Antibody Fv variants against a DUF2007 domain-containing protein

The target is a DUF2007 domain-containing protein from Bacteroidota, possibly a single domain of it. Its site is mostly helical and mixes hydrophobic with acidic side chains.

Target sequence: MEDKLVTLKNYETMVDAMFDQELLRENNIESSIYNEDTVELLPMFGEINDGLRIVVLQNDLEEATKILEDYKNAIDE

Starting Fv: VH: QVQLVQSGAEVKKPGASVKVSCKAFGYTFTHNPMHWVRQAPGQGLEWVGWIIPFSGATRYAQKFQGRVTMTRDTSISTAYMELSRLRSDDTAVYYCARAKRLGGTFTIVYWGQGTMVTVSS VL: DIQMTQSPSSVSASVGDRVTIACQASQSVGTNVNWYQQRPGKAPQLLIYKASNLQSGVPSRFSGSGSGTDFTLTINSLQPEDFATYYCQQNKYWPETFGGGTKLEIK

This is the structural model for those sequences.
């Protein structure tokens, strides 16, 4: 099921968004970075927040979330 | 403790290339963005670009696009910046600088000692 | 690109003085402005991150404030070791950009 894009995470900075996008790519998750409100232009979007954000396919949301959490936990070592 | 050690000063002629290295100590090299920032004599700081060490992905300031290449060798925790087709206004100290997340956002915190690159005929 | 305009470009002050340095972004950067100190012949050092947070090890006489487009760095009770150039920097948007710097000279 590839029909909806959903917000994975909101970001304050481009560096953080770009970093997380590369992490997702290395784990074979496609994502896009948006820095504007695009909800009205992309009717396939689910719930999309304003601002700088990463979106993924709905089917990838759970795996993408885990990838980001695993990285976060790993750097505390 | 985090430390970034850069290669030594270089003197180059216009049209040549220079490759500056930056060896990282005291942290997991792959997990943090590495920035390159330069400073011409008596001038301010200018962002050149950055590299994500685990993937090798880069972003460059538009001014340097087509002339700069940033790479890394994760086996020796070393980042590199190569600048080609040098001209006299590329004379500057080149810094590598490592970011870390502070308050949830990547912020440049640790700087190398700088590498002076002088371009003269 | 977001332009960061610092003022003044230089200031001369005495030990014990209060100094305020301003930085204006060409568009809103939220609170994503950092301040760096650079002593002559040395690499920059982080003072303030996210507009107002003091980096570990930085003396409490340094403080930052602002959001959106207007930011300030304040040094209370200036000390001799504060002779340096100060830079603001925004890291909200690519490419990251620095202000032109403010050179602080001790009388």
């Amino acid at each position: 099921m590839e029909d909806k894009l959903v917000t994975l995470k909101n970001y304050e900075t481009m560096v953080d968004a770009m970093f997380d996008q590369e992490l997702l790519r290395e784990n074979n998750i496609e994502s896009s970075i948006y820095n504007e409100d695009t909800v009205e232009l992309l009717p396939m979007f689910g719930e999309i927040n304003d601002g700088l954000r990463i979106v993924v396919l709905q089917n990838d949301l759970e795996e993408a979330t885990k990838i980001l959490e695993d990285y976060k936990n790993a750097i505390d070592e | 403790q985090v430390q970034l050690v850069q290669s030594g000063a270089e003197v180059k002629k216009p049209g040549a290339s220079v490759k500056v290295s930056c060896k990282a100590f005291g942290y997991t090299f792959t997990h943090n963005p590495m920035h390159w920032v330069r400073q011409a004599p008596g001038q301010g700081l200018e962002w050149v670009g950055w590299i994500i060490p685990f993937s090798g992905a880069t972003r460059y300031a538009q001014k340097f696009q087509g002339r700069v290449t940033m790479t890394r060798d994760t086996s020796i925790s070393t980042a590199y910046m190569e600048l080609s087709r040098l001209r006299s206004d590329d004379t500057a100290v080149y810094y590598c600088a490592r970011a870390k997340r502070l308050g949830g956002t990547f912020t440049i915190v640790y700087w190398g000692q700088g590498t002076m690159v002088t371009v003269s005929s | 690109d977001i332009q960061m305009t610092q003022s003044p470009s230089s200031v001369s002050a005495s030990v014990g003085d209060r100094v305020t340095i301003a930085c204006q972004a060409s568009q809103s950067v939220g609170t994503n402005v950092n301040w760096y100190q650079q002593r002559p012949g040395k690499a920059p050092q982080l003072l303030i991150y996210k507009a107002s947070n003091l980096q570990s090890g930085v003396p409490s006489r340094f403080s930052g404030s602002g959001s959106g487009t207007d930011f300030t760095l304040t040094i209370n009770s200036l000390q001799p070791e504060d002779f340096a150039t100060y830079y603001c920097q925004q890291n909200k948007y690519w490419p990251e950009t620095f202000g032109g710097g403010t050179k602080l000279e001790i009388k």

The site's hydrophobic residues include Met14, Val15, Met18, Phe19, Leu23, Tyr71 and Ile75, and its acidic residues include Glu12, Asp16, Asp20, Glu22, Glu26 and Glu77. Antibody residues are marked heavy or light and numbered sequentially along each chain. All structures and binding outcomes here are computed, not measured.

1. Heavy T105V changes a CDR-H3 threonine that rests against target Glu12 and Thr13. The candidate comes out level with the starting design in the prediction and is set aside. Valine has a similar shape and keeps both contacts, so the hydroxyl seems dispensable in this setting.

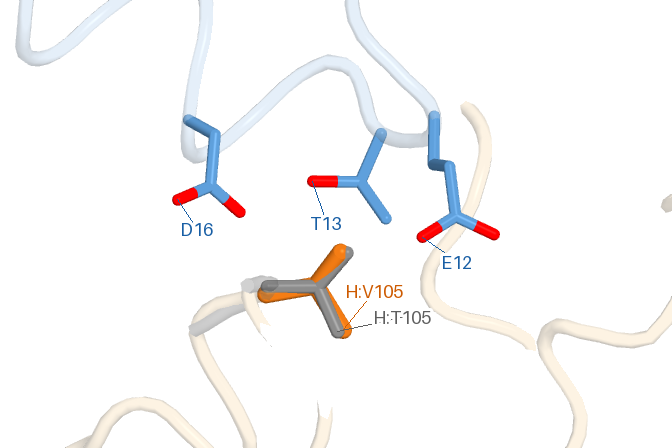
Heavy T105V near target Glu12, Thr13 and Asp16, with the old side chain gray, the new one orange and target residues blue. Throughout, dashed lines are the polar contacts of just the one model drawn; the discussion ignores those that don't recur across predictions.

2. Heavy R101L replaces the CDR-H3 arginine that forms salt bridges with target Asp16 and Asp20. Predicted binding is about the same, and arginine stays. Leucine loses both bridges but meets target Ile75, so hydrophobic contact may offset the lost charge pairing.

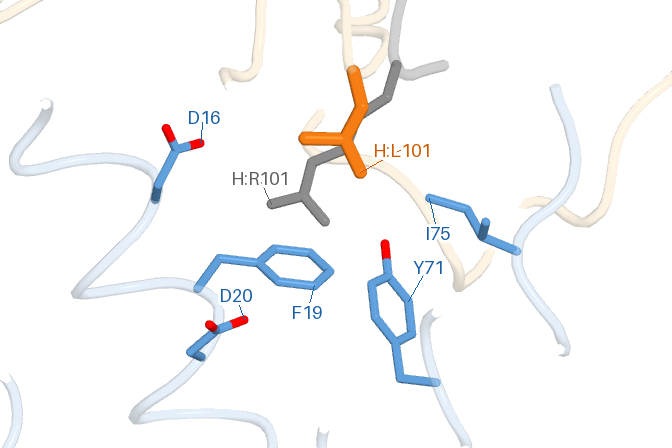
Heavy R101L with target Asp16, Phe19, Asp20, Tyr71 and Ile75.

3. Heavy G104A adds a methyl group to a CDR-H3 glycine that grazes target Asp16. The modelled interaction holds steady, so glycine is retained. Alanine is just as peripheral. New contacts appear elsewhere, including salt bridges from heavy Arg98 and Lys100 to target Glu77, and it is unclear why they bring no benefit.

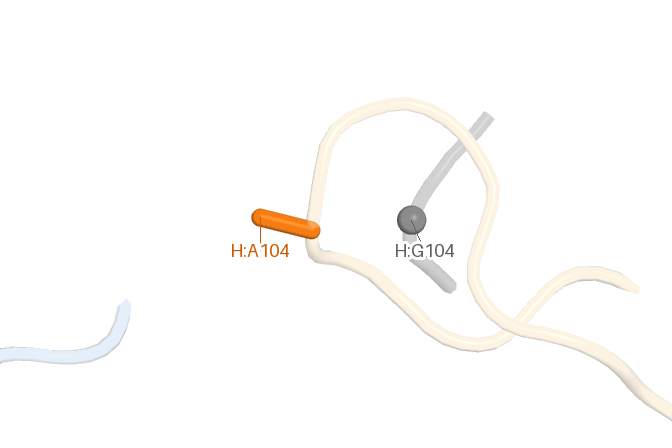
Heavy G104A, with no target residue near enough to be drawn.

4. Heavy F106S removes a CDR-H3 ring lying against target Val15, Asp16 and Phe19. This candidate is predicted to bind about as well and is not adopted. A backbone hydrogen bond to target Asp16 survives, but the ring's packing disappears, as does the bridge from heavy Arg101 to target Asp20. The contacts do not explain this tolerance.

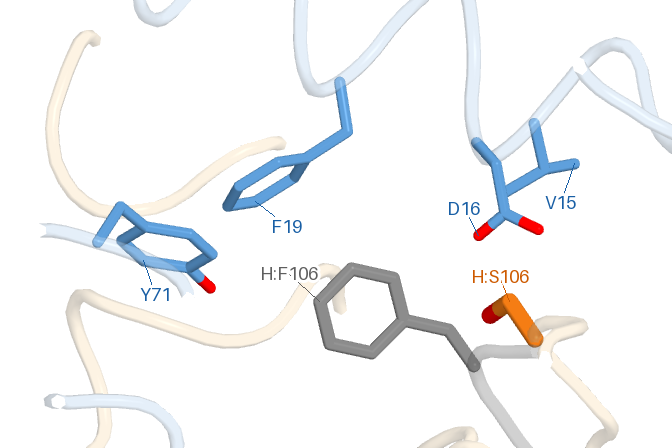
Heavy F106S with target Val15, Asp16, Phe19 and Tyr71.

5. Heavy P33W replaces a CDR-H1 proline in contact with target Phe19. The modelled interaction gets weaker, and proline stays. Tryptophan reaches target Val15 and Met18 as well as Phe19, so wider contact is not sufficient. Its bulk may crowd the interface, or the loop may depend on proline's rigidity.

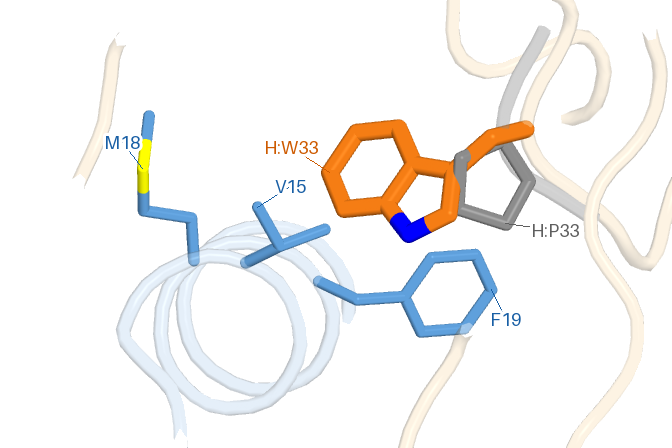
Heavy P33W with target Val15, Met18 and Phe19.

6. Heavy N32T alters a CDR-H1 asparagine that only brushes target Phe19. The prediction is essentially unchanged, and the mutation is dropped. Threonine skims target Phe19 and Tyr71, probably too short to pack well against either.

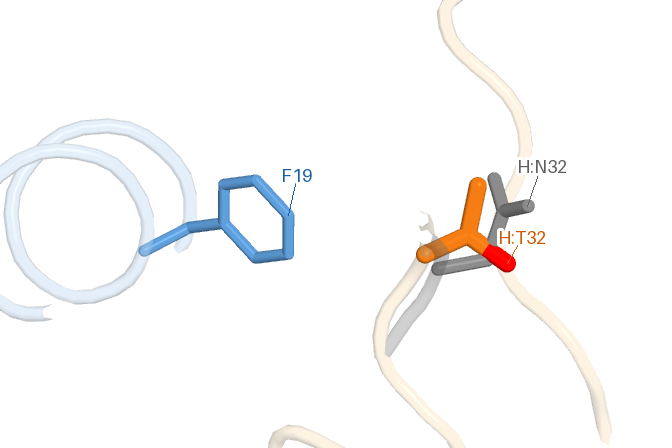
Heavy N32T beside target Phe19.

7. Light K50R exchanges the CDR-L2 lysine that pairs with target Glu12. The two versions come out even in the prediction, so lysine remains. Arginine preserves the salt bridge, suggesting that either positive side chain serves. Heavy Lys100 also gains a bridge to target Glu77.

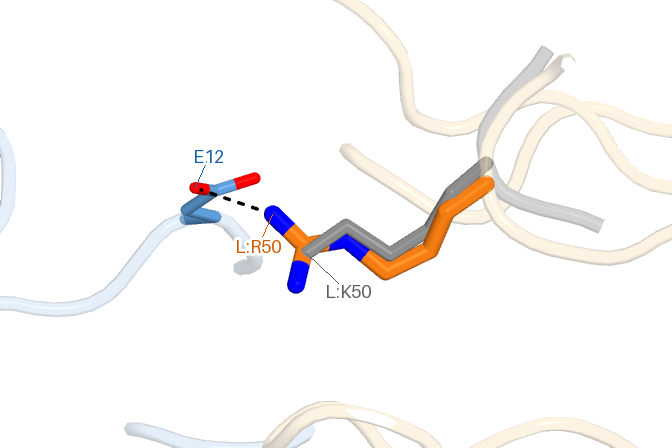
Light K50R beside target Glu12.

8. Heavy T105N puts an amide in place of the threonine touching target Glu12 and Thr13. Computed binding stays level, and threonine is kept. Asparagine hydrogen-bonds to target Glu12 while still contacting Thr13, apparently an even trade of packing for a polar bond.

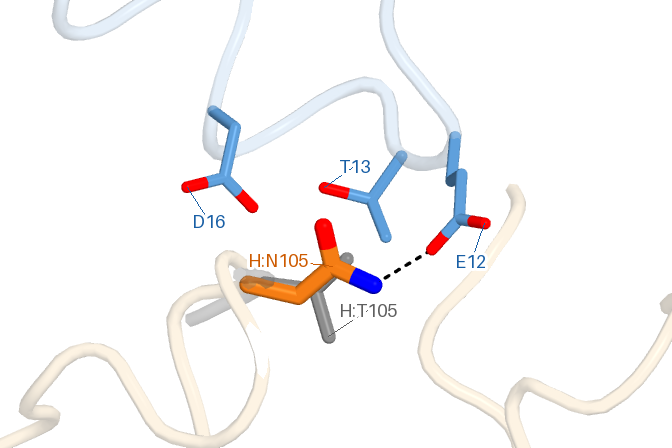
Heavy T105N with target Glu12, Thr13 and Asp16.

9. Light N91S shortens a CDR-L3 asparagine at the fringe of target Thr13 and Met14. The modelled interaction is much the same, and the candidate is set aside. Serine retains only a faint contact with target Thr13, so there was probably little to lose.

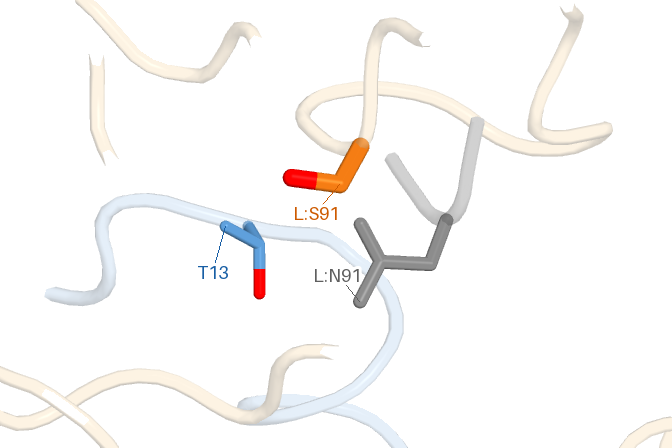
Light N91S beside target Thr13.

10. Heavy S55A takes the hydroxyl from a CDR-H2 serine that hydrogen-bonds to target Glu22 and leans on Glu26. Predicted binding hardly moves, leaving the start as the best design so far. Alanine only grazes the two glutamates. The lost bond may be worth little because water competes for the same groups.

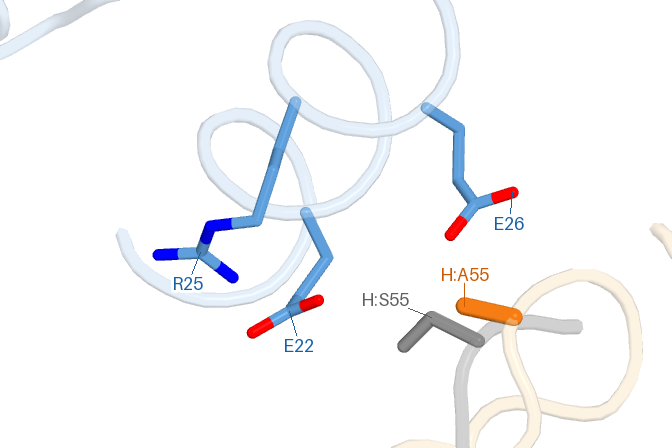
Heavy S55A with target Glu22, Arg25 and Glu26.

11. Heavy N32F places an aromatic ring where the CDR-H1 asparagine brushes target Phe19. The candidate is predicted to bind more tightly and becomes the best design so far. Phenylalanine settles against target Ile75 and Glu77. Heavy Arg98 gains a salt bridge to target Glu77, and heavy Arg101 adds packing on target Asp16 and a hydrogen bond to its backbone, while heavy His31 stops packing against target Tyr71. The ring plausibly covers a surface that asparagine and threonine cannot reach.

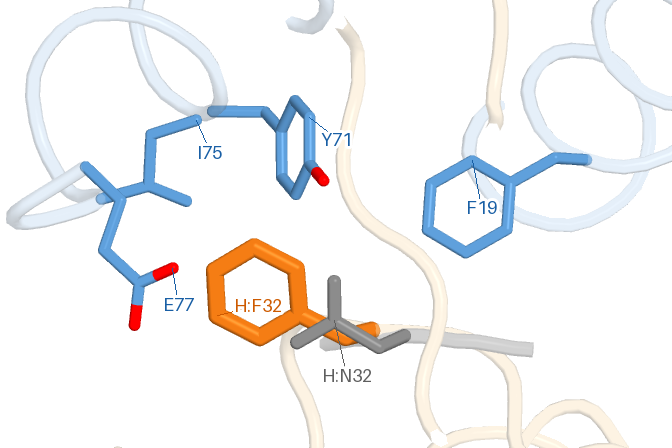
Heavy N32F with target Phe19, Tyr71, Ile75 and Glu77.

12. Light W94E replaces a CDR-L3 tryptophan that, in the best design so far, makes only glancing contact with target Met14 and Met18. The modelled interaction gets stronger, and the mutation is carried forward with heavy N32F. Glutamate lies against target Met14 without forming a salt bridge, while heavy Phe32 loses its packing on target Ile75. Removing a bulky, poorly seated ring may matter more than adding a charge.

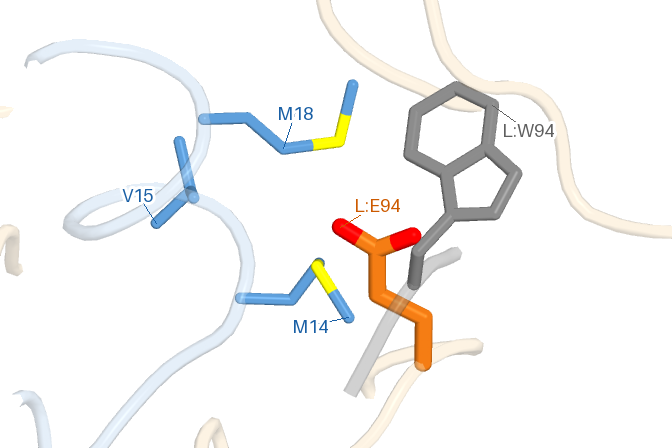
Light W94E with target Met14, Val15 and Met18.

13. Light E94M swaps that glutamate, which contacts target Met14, for an uncharged chain. The prediction shows no clear difference, so glutamate stays. Methionine meets target Val15 and Met18, and heavy Trp50 gains contact with target Phe19. The tie suggests that a slimmer, flexible side chain suits this position, charged or not.

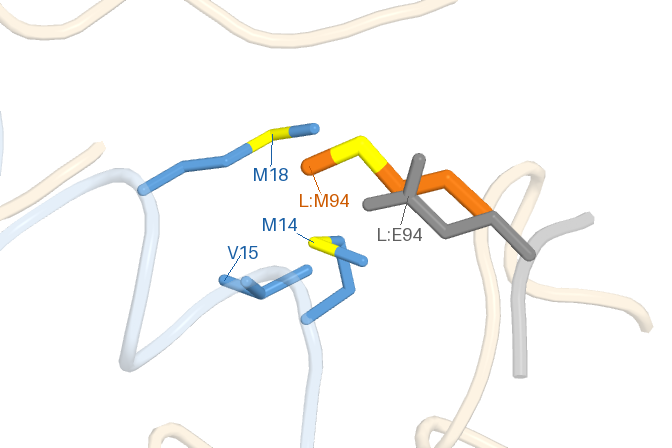
Light E94M with target Met14, Val15 and Met18.

14. Heavy F32L substitutes leucine for the phenylalanine now resting on target Glu77. This candidate comes out behind in the prediction, and phenylalanine is retained. Leucine only skims target Phe19, Tyr71 and Glu77, although heavy His31 recovers its packing against target Tyr71. Hydrophobicity alone seems insufficient without the ring's reach and flat face.

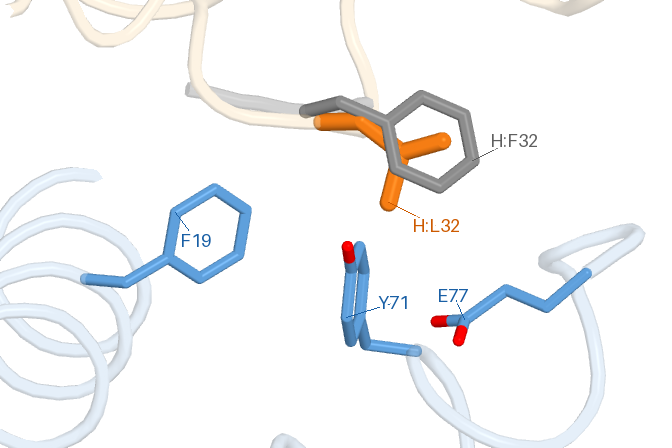
Heavy F32L with target Phe19, Tyr71 and Glu77.

15. Light K92P changes a CDR-L3 lysine that currently forms a salt bridge with target Glu36. Expected binding is similar, and lysine stays. Proline sits loosely by target Glu12, Thr13 and Met14. New packing by light Asn32 on target Glu12 and light Asn91 on target Thr13 may compensate for the lost bridge.

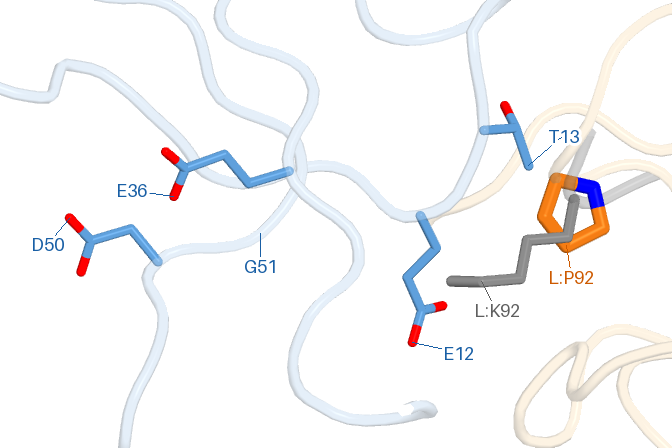
Light K92P with target Glu12, Thr13, Glu36, Asp50 and Gly51.

16. Light E96Y replaces a CDR-L3 glutamate that now just reaches target Val15. The modelled interaction is about equally strong, so the mutation is not kept. Tyrosine makes marginal contact with target Thr13 and Val15, and heavy Ile52 picks up target Met18. The new ring probably buries too little target surface to matter.

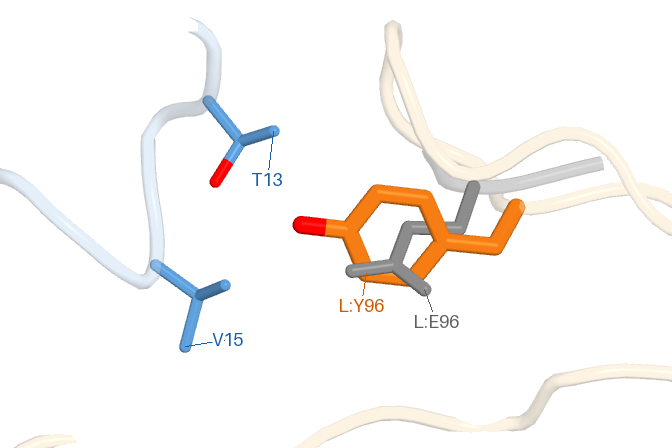
Light E96Y with target Thr13 and Val15.

17. Light N32L puts a nonpolar side chain in place of the CDR-L1 asparagine that hydrogen-bonds to target Glu12. The candidate comes out ahead in the prediction and is adopted. Leucine packs against target Glu12, while heavy Thr105 trades its packing on target Glu12 and Thr13 for a hydrogen bond to that glutamate. A possible reason is that leucine covers the glutamate's carbon chain while threonine supplies a polar partner.

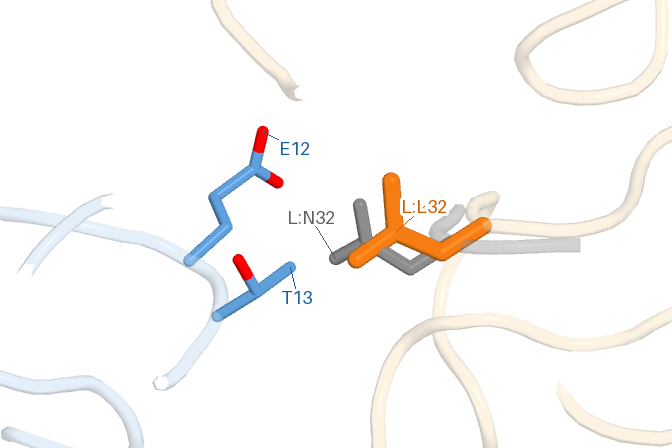
Light N32L with target Glu12 and Thr13.

The best design overall carries heavy N32F + light W94E + light N32L and is predicted to bind far more tightly than the start.

Final Fv: VH: QVQLVQSGAEVKKPGASVKVSCKAFGYTFTHFPMHWVRQAPGQGLEWVGWIIPFSGATRYAQKFQGRVTMTRDTSISTAYMELSRLRSDDTAVYYCARAKRLGGTFTIVYWGQGTMVTVSS VL: DIQMTQSPSSVSASVGDRVTIACQASQSVGTLVNWYQQRPGKAPQLLIYKASNLQSGVPSRFSGSGSGTDFTLTINSLQPEDFATYYCQQNKYEPETFGGGTKLEIK

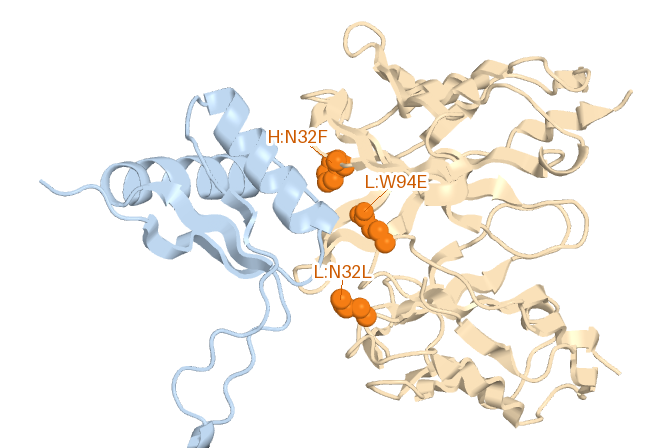
The whole final complex, with the target pale blue, the antibody pale orange and side chains that differ from the start as orange spheres.

In the confidently modelled final complex, the heavy chain carries most of the interface. Heavy Pro33, Trp50, Ile52, Phe54 and Phe106 together cover target Val15, Met18, Phe19 and Leu23. Salt bridges join heavy Arg98 to target Glu77, heavy Arg101 to target Asp16 and Asp20, and light Lys50 to target Glu12. Contact does not imply necessity, however, since heavy positions 55, 101, 105 and 106 each tolerate substitution in the starting design.

The predictions favor an aromatic ring at heavy 32 to reach target Ile75 and Glu77, proline at heavy 33, and nonpolar leucine at light 32 against target Glu12. At light 94 they favor a flexible side chain such as glutamate or methionine, perhaps simply to relieve bulk, as this position makes no notable contact in the final model. They argue against tryptophan at heavy 33 or light 94, and against asparagine, threonine or leucine in place of the ring at heavy 32.